The target was a general stress protein from Pseudomonadota, possibly a single domain of it: MATPTEMTAAFWKSIKSDRTVMLGLGTDREVHPRPMTALIEGDADGPVWFFTAVGTDLAESIRAPREAFFTLASKDHELFATVHGRITHDLDREMIDRLWNPFVAAWYEDGKDDPKLALLRFDVDTAQLWLNGSSLVAGVKAVLGVDPKRDYRDKVAKVRLDNRGSDARH

The starting binder was a nanobody, numbered here sequentially along its chain: QVQLQESGGGLVQAGGSLRLSCAASGSTFGIVSMGWYRQAPGKQRELVAVIILTEILYADSVKGRFTISRDNAKNTVYLQMDSLRPEDTAVYYCNAVVLGYGLEQYWGQGTQVTVSS

In silico complex, binder last:
């Protein structure tokens, strides 16, 4: 059995390698998640960042910090996640510089100064992680009521919030 | 956000065969399970067959007679029903489980299967 620490490490590794997640707003199942590129600074433990554009439905739906979630299914199907937190606009110029890469640059004709550029900060609160297909299958069986004798406890690994906000050297 | 549409139901004599189809549309990215339930008059809805990721499960009452399969390119699940019996008479519902905010179920409107003796 993977420990909560091992599950958390697998999560951050998957975010760095796969990057594509489905981002949804609010807690309402009726909100359609959309594919987004998840970016992190360093290797773990901090906000997840999303580049987007002013004027899109996504950017305009975030007027103040609000509840959000994203889902991840790693390409090798060794990790599945639903991640809950809060999302806000945070046009941090130093963060834009650190996260800038050719894939991001392709979306902005005027580069880092493109007036359409918007940067979203996702602060992770909780996540539900399944470290392989077998654990996800067990979760689905519980939802379907297929095996009534089994005790289905959700594995929830809290991902630490980004402590960089409390560090005086930033 | 996922819509499920069943087809293929109808009237058939005992011993006969039917093939049900269920097509998923909408936000199908997160579908982790598709399958079939049935409900006879006066009875509770019961699982018939389901595909969860790569695992397939059947109710004991249909093993060896029913076969579930999936066409991922079409987001469609099929139920081949052979050697039908009058007790298979029911409304058959397509079901999907989607990984979104949590694990969420979606249901089709159902298709009637009637097996006459």
């Amino acid at each position: 059995m993977a420990t909560p620490t091992e599950m958390t490490a697998a999560f951050w590794k998957s975010i760095k390698s796969d990057r594509t997640v489905m981002l949804g707003l609010g807690t309402d199942r009726e909100v359609h998640p959309r594919p987004m590129t998840a970016l992190i600074e360093g290797d773990a433990d901090g906000p997840v960042w999303f580049f987007t554009a002013v004027g899109t439905d996504l950017a305009e739906s975030i007027r103040a910090p609000r509840e959000a979630f994203f889902t991840l299914a790693s390409k090798d199907h060794e990790l599945f996640a639903t991640v809950h937190g809060r999302i806000t606009h945070d046009l941090d110029r130093e963060m834009i510089d650190r996260l800038w890469n050719p894939f991001v640059a392709a979306w902005y004709e005027d580069g880092k100064d493109d007036p359409k550029l918007a940067l979203l900060r996702f602060d992770v609160d909780t996540a539900q992680l399944w470290l392989n297909g077998s654990s996800l299958v067990a979760g689905v069986k519980a939802v379907l009521g297929v095996d009534p004798k089994r005790d289905y406890r959700d594995k929830v690994a809290k991902v630490r919030l980004d402590n960089r906000g409390s560090d005086a050297r930033h | 956000q996922v819509q499920l549409q069943e087809s293929g139901g109808g009237l058939v004599q005992a011993g006969g065969s039917l093939r049900l189809s269920c097509a998923a549309s909408g936000s199908t990215f997160g579908i982790v399970s598709m399958g079939w339930y049935r409900q006879a008059p006066g009875k509770q809805r019961e699982l018939v067959a389901v595909i969860i990721l790569t695992e397939i499960l059947y109710a004991d009452s249909v093993k060896g007679r029913f076969t579930i399969s999936r066409d991922n390119a079409k987001n469609t699940v099929y139920l081949q029903m052979d050697s039908l019996r009058p007790e298979d008479t029911a409304v058959y519902y397509c079901n999907a489980v989607v990984l979104g905010y949590g694990l969420e179920q979606y249901w089709g409107q159902g298709t009637q299967v009637t097996v006459s003796s």

All structures and outcomes below come from computed predictions, not from measurements of binding.

## Mutant 1: Leu57Ala

Leu57, in the binder's CDR2, lay against target Lys141. Shortening it to alanine left predicted affinity essentially unchanged. Ala57 made no lasting contact, suggesting that the leucine's contact had contributed little. The starting design remained the running best.

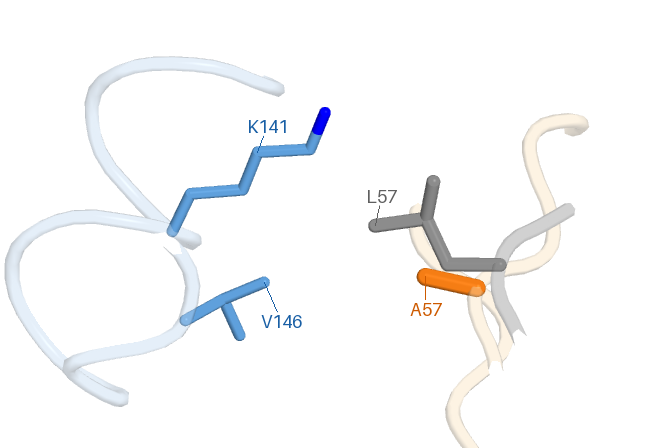
Leu57Ala near target Lys141 and Val146, with the old side chain gray, the new one orange and target residues blue. Dashes in these pictures mark polar contacts in a single prediction; a bond that most other predictions lack is treated as absent in the text.

## Mutant 2: Ile52Trp

Ile52 of CDR2 rested on Val137, Val140 and Lys141, along one face of a target helix. With tryptophan there, predicted affinity fell sharply. No reliable binding pose emerged, probably because the large indole ring could not fit where isoleucine met the helix.

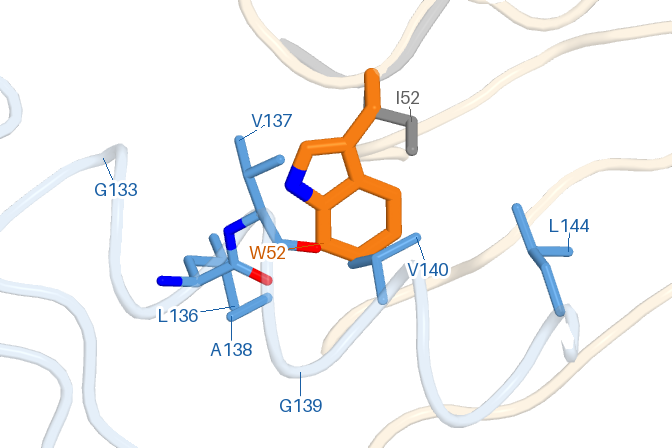
Ile52Trp overlaid on the running best's pose, beside target Val137, Val140 and Leu144.

## Mutant 3: Ile52Leu + Leu57Tyr + Leu99Ile + Tyr106Trp

In CDR2, Ile52 and Leu57 met the target helix. In CDR3, Leu99 nestled against target Thr71, Thr82 and Trp130, while Tyr106 grazed target Arg29. This mutant was expected to be a weaker binder and was dropped.

Leu52 kept the same partners, Tyr57 reached target Val146, and Trp106 leaned on Arg29. Ile99, however, lost Trp130 and only skimmed the neighboring residues. Isoleucine branches closer to the backbone than leucine and may have suited this site poorly, though no substitution was isolated.

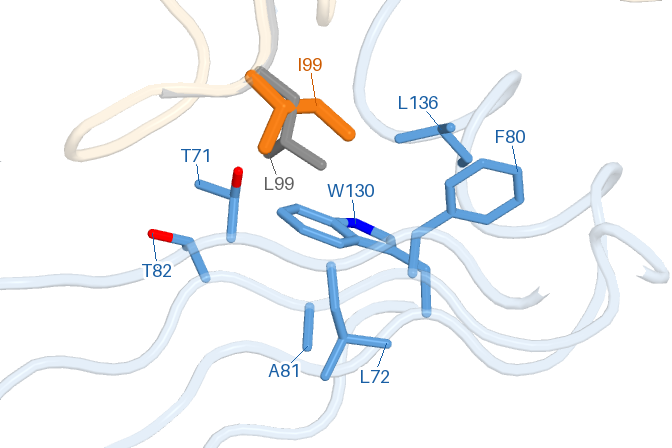
Leu99Ile among target Thr71, Phe80, Thr82 and Trp130.

## Mutant 4: Ser33Ala + Leu53Phe + Gly100Asn + Tyr101Gly

Ser33 of CDR1 brushed target Val140 and Leu144, and Leu53 of CDR2 contacted target Phe80, Gly133, Leu136 and Val137. In CDR3, Gly100 and Tyr101 made backbone hydrogen bonds to a target strand, both at Thr82 and the tyrosine also at His84. The tyrosine ring met target Thr27, Phe69 and His84.

The combination was predicted to diminish binding severely, and the complex could not be modelled with confidence. Losing the ring at 101 and crowding position 53 were both plausible causes.

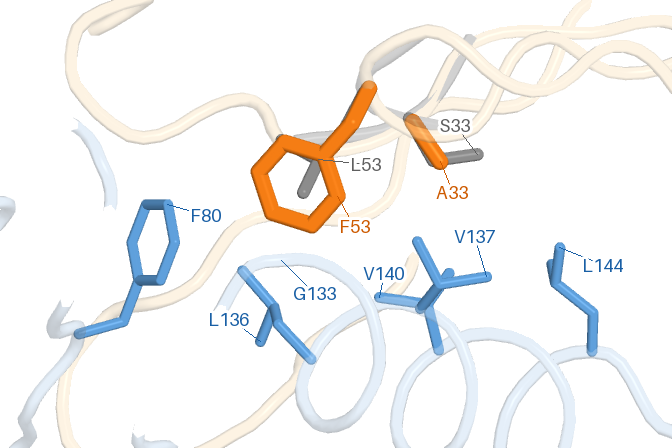
Leu53Phe and Ser33Ala overlaid on the running best's pose, near target Phe80, Leu136, Val137 and Val140.

## Mutant 5: Ser33Ala

Ser33, with its light touch on target Val140 and Leu144, was now changed alone. Predicted affinity held steady, and the substitution was not kept. Ala33 still grazed Val140. The hydroxyl appeared dispensable, so its removal was unlikely to explain mutant 4.

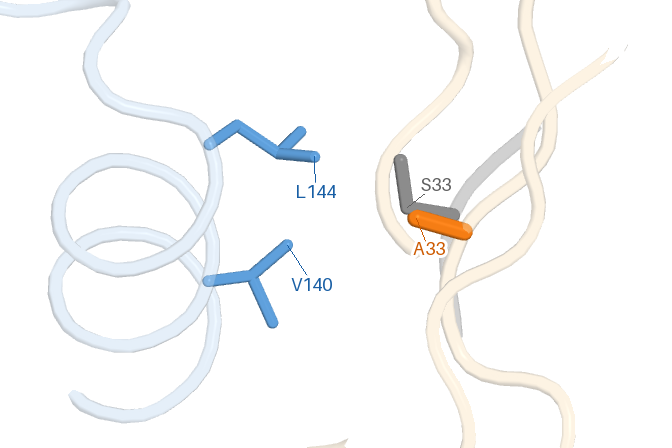
Ser33Ala beside target Val140 and Leu144.

## Mutant 6: Leu103Val

Leu103 of CDR3 spanned target Trp130 and the helix residues Leu136, Gly139, Val140 and Val143. Valine was predicted to diminish binding, so leucine stayed. Val103 retained only Trp130 and Val143. Although also hydrophobic, it was apparently too short to fill the space between strand and helix.

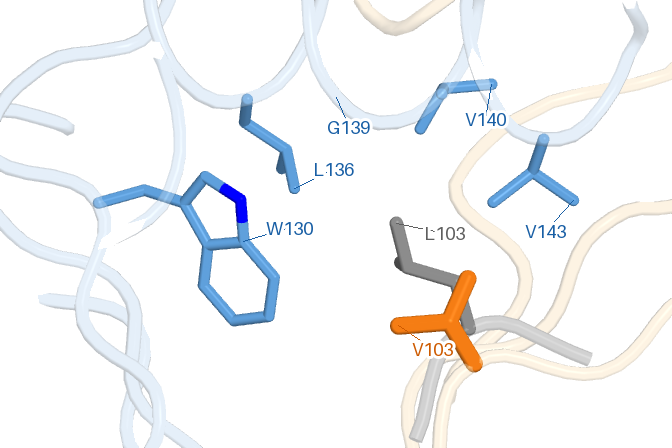
Leu103Val among target Trp130, Leu136, Val140 and Val143.

## Mutant 7: Tyr101Trp

Tyr101 laid its ring against target Thr27, Phe69 and His84 while its backbone bonded to the target strand. With tryptophan, predicted affinity rose, and this mutant became the running best.

Trp101 preserved the hydrogen bonds to Thr82 and His84 and the packing against Phe69 and His84, and it traded Thr27 for target Gly26 and Glu67. The broader ring probably covered this surface better, outweighing contacts lost by binder Val32 and Leu47.

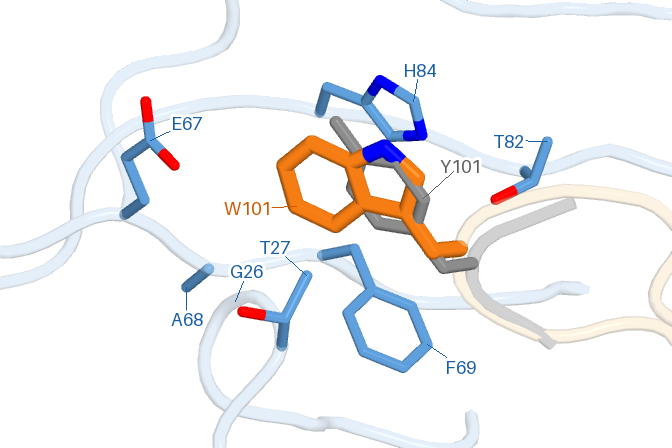
Tyr101Trp with target Gly26, Thr27, Glu67, Phe69 and His84.

## Mutant 8: Ser27Gly + Leu53Phe + Asn95Tyr + Trp101Leu

Ser27 of CDR1 hydrogen-bonded to target His32, and Leu53 sat against target Gly133, Leu136 and Val137. At the base of CDR3, Asn95 just reached target Leu144, while Trp101 covered target Phe69 and His84. The mutant was expected to be a far weaker binder.

No dependable pose was found. As in mutant 4, phenylalanine at 53 came with loss of the ring at 101, so their effects could not be separated from each other or from the remaining substitutions.

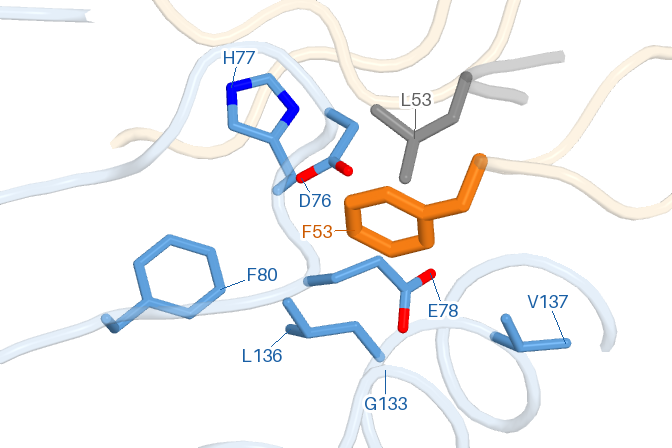
Leu53Phe near target Phe80, Gly133, Leu136 and Val137.

## Mutant 9: Leu99Arg

Leu99 occupied the site formed by target Thr71, Thr82 and Trp130. Predicted affinity plunged with arginine, and the nanobody had no convincing placement. These uncharged neighbors probably could not compensate for burying a long, positively charged side chain.

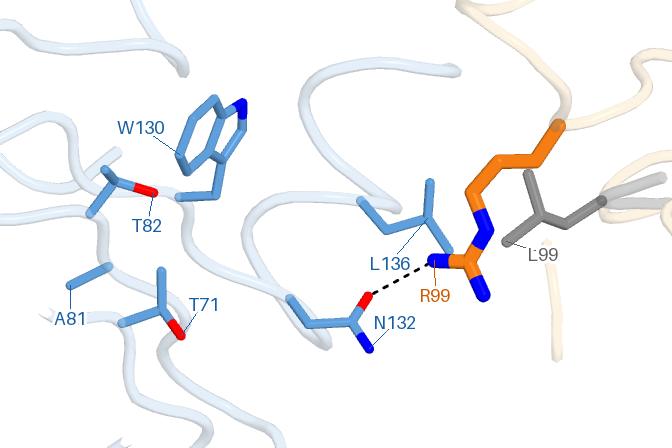
Leu99Arg beside target Thr71, Thr82 and Trp130.

## Mutant 10: Leu53Val

Leu53 contacted Gly133, Leu136 and Val137 of the target helix. The valine mutant was expected to be a weaker binder and was set aside. Val53 no longer reached Gly133, and binder Leu103 lost touch with Leu136. The shorter side chain seemed to loosen the packing around this end of the helix.

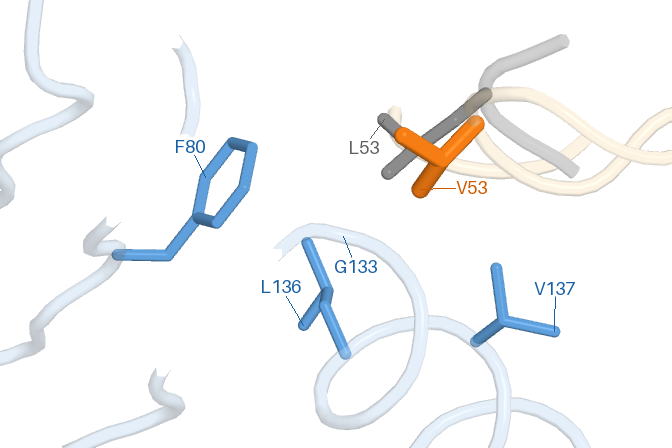
Leu53Val with target Phe80, Gly133, Leu136 and Val137.

## Mutant 11: Ser27His + Leu53Trp + Val97Met + Leu103Lys

Ser27 bonded to target His32, while Leu53, Val97 and Leu103 all pressed on the target helix, Val97 from CDR3 at Val140 and Leu144. Together, these substitutions were predicted to diminish binding greatly.

The model gave no trustworthy pose. Lys103 would have put a charge into a hydrophobic site, and Trp53 and Met97 would have added bulk against the helix, but their individual costs remained unknown.

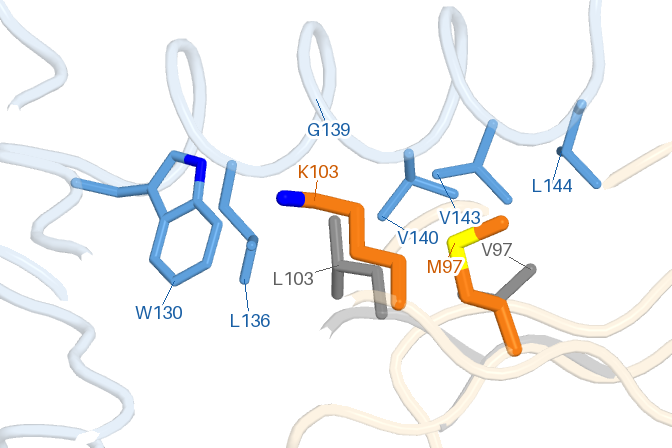
Leu103Lys and Val97Met overlaid on the running best's pose, near target Trp130, Val140, Val143 and Leu144.

## Mutant 12: Phe29Ser + Val97Ala + Gly100Asn + Trp101Gly

Phe29 of CDR1 rested on target Met22, and Val97 on target Val140 and Leu144. Gly100 and Trp101 bonded to the target strand, with the tryptophan ring against target Phe69 and His84. Predicted affinity fell steeply, leaving no credible pose. Three hydrophobic side chains had been shortened or removed at once, and that combined loss of packing was a likely cause.

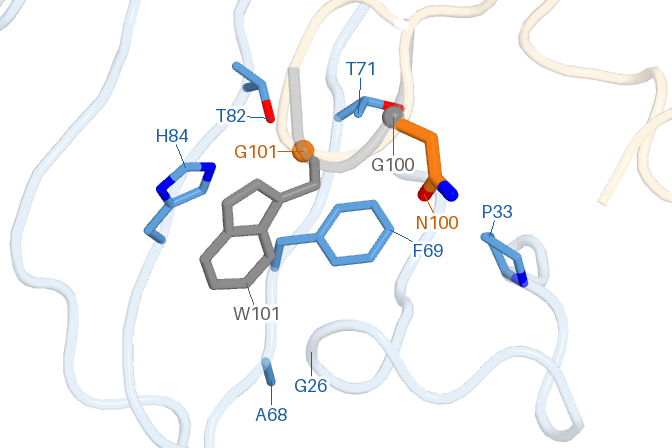
Trp101Gly and Gly100Asn overlaid on the running best's pose, near target Phe69, Thr82 and His84.

## Mutant 13: Ser27Tyr + Glu55Tyr + Gly100Gln + Glu104Trp

Ser27 hydrogen-bonded to target His32, Glu55 of CDR2 formed a salt bridge with target Lys141, and Gly100 bonded through its backbone to target Thr82. Glu104 of CDR3 had no persistent partner in the running best. This set was predicted to boost binding, and all four substitutions were carried forward.

Tyr27 lay against target Met22, His32 and Pro33. Tyr55 contacted target Val137 and Lys141, hydrogen-bonding to the lysine. Gln100 kept the Thr82 bond, touched target Phe69 and hydrogen-bonded to the backbone of target Arg29 and Val31, while Trp104 leaned on Arg29. Binder Leu57 now met target Val146. Wider coverage probably more than repaid the lost salt bridge, though no single substitution could be credited.

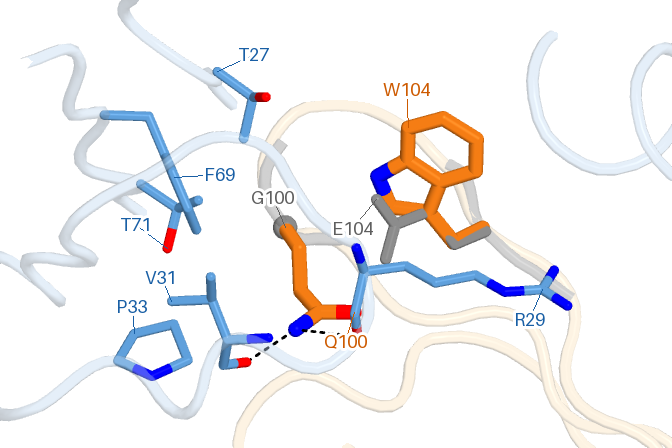
Gly100Gln and Glu104Trp with target Arg29, Val31 and Phe69.

## Mutant 14: Leu57Pro

In the new running best, Leu57 touched target Val146. Proline lowered predicted affinity and was not adopted. Pro57 kept that contact, but binder Tyr55 lost its hydrogen bond to target Lys141. Since alanine had been tolerated earlier, proline's backbone constraint was a likelier cause than its smaller size.

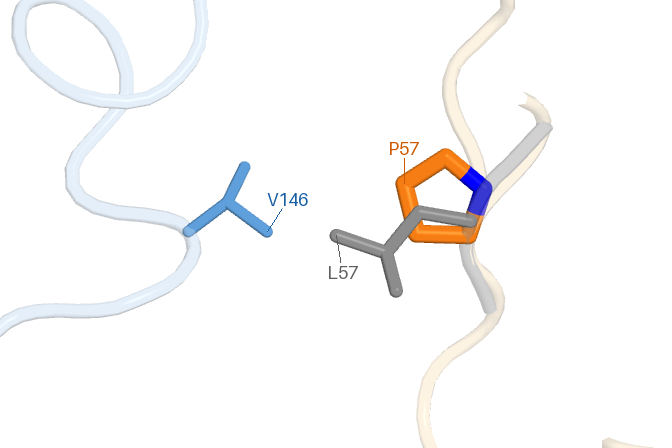
Leu57Pro beside target Val146.

## Mutant 15: Leu53Tyr

Leu53 now lay against target Gly133 and Leu136. The tyrosine mutant was expected to be a much weaker binder, and its pose was unresolved. The site probably lacked room for an aromatic ring, consistent with the combinations containing phenylalanine or tryptophan here. With valine apparently too short, leucine looked like a close fit.

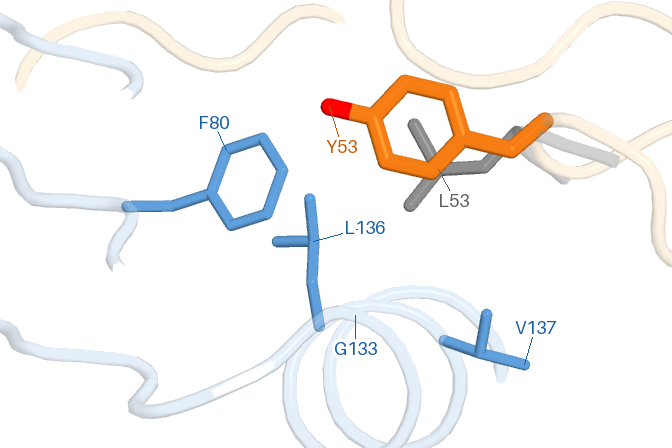
Leu53Tyr overlaid on the running best's pose, near target Phe80, Gly133, Leu136 and Val137.

## Mutant 16: Gly102Ser

Gly102 of CDR3 made only glancing contact with target Thr82 and Gln128. Serine raised predicted affinity and joined the running best.

Ser102 itself had no steady target partner. Elsewhere, binder Gln1 gained a hydrogen bond to target His32, and Gln100 lost its bond to target Arg29. The contacts did not clearly explain the gain, although replacing a flexible glycine may have steadied the loop.

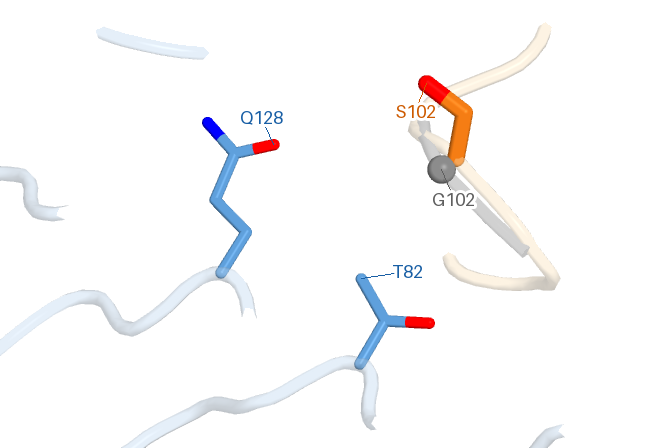
Gly102Ser near target Thr82 and Gln128.

## Mutant 17: Trp101Arg

Trp101 packed against target Thr27, Phe69 and His84, with backbone hydrogen bonds to Thr82 and His84. Arginine was predicted to diminish binding drastically, and no reliable complex emerged. A flexible, charged side chain probably could not replace the broad ring surface that tyrosine and tryptophan had offered.

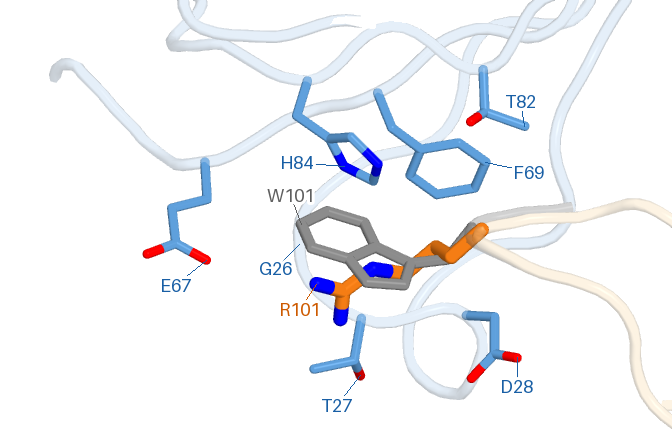
Trp101Arg among target Thr27, Glu67, Phe69 and His84.

## What the predictions favored

The best design overall was mutant 16, carrying Ser27Tyr + Glu55Tyr + Gly100Gln + Tyr101Trp + Gly102Ser + Glu104Trp. Its interface was modelled with confidence, and it was expected to be a far stronger binder than the starting nanobody.

Its sequence was: QVQLQESGGGLVQAGGSLRLSCAASGYTFGIVSMGWYRQAPGKQRELVAVIILTYILYADSVKGRFTISRDNAKNTVYLQMDSLRPEDTAVYYCNAVVLQWSLWQYWGQGTQVTVSS

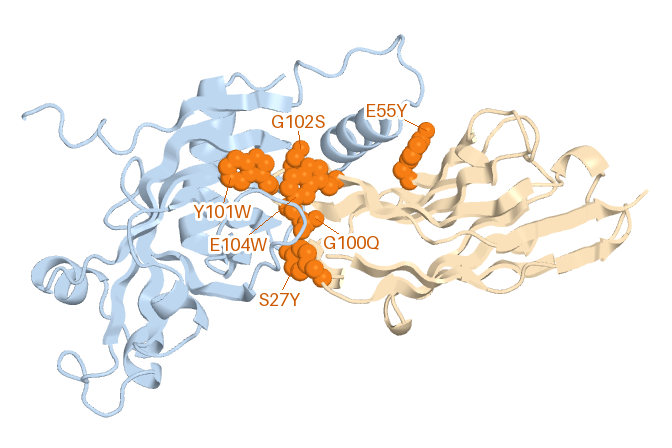
The whole final complex, with the target pale blue, the binder pale orange and side chains that differ from the start as orange spheres.

The predictions favored closely fitting aliphatic side chains against the target helix and nearby Trp130. Binder Ile52, Leu53, Val97, Leu99 and Leu103 supplied this packing. Size mattered in both directions: valine at 53 or 103 lowered predicted affinity, while tryptophan at 52 or tyrosine at 53 lowered it much further.

Along the target strand, the favored arrangement had backbone hydrogen bonds from binder positions 100 and 101 to Thr82 and His84, with an aromatic ring at 101, preferably tryptophan. Serine was preferred over glycine at 102. Around this core, Tyr27, Tyr55, Gln100 and Trp104 were favored as a group, extending contact over the target's Arg29 to Pro33 loop and its helix.

Binder positions 33 and 57 tolerated alanine and appeared to carry little of the interface. The predictions argued against proline at 57, arginine at 99 or 101, and any substitution that overfilled or hollowed out the hydrophobic core.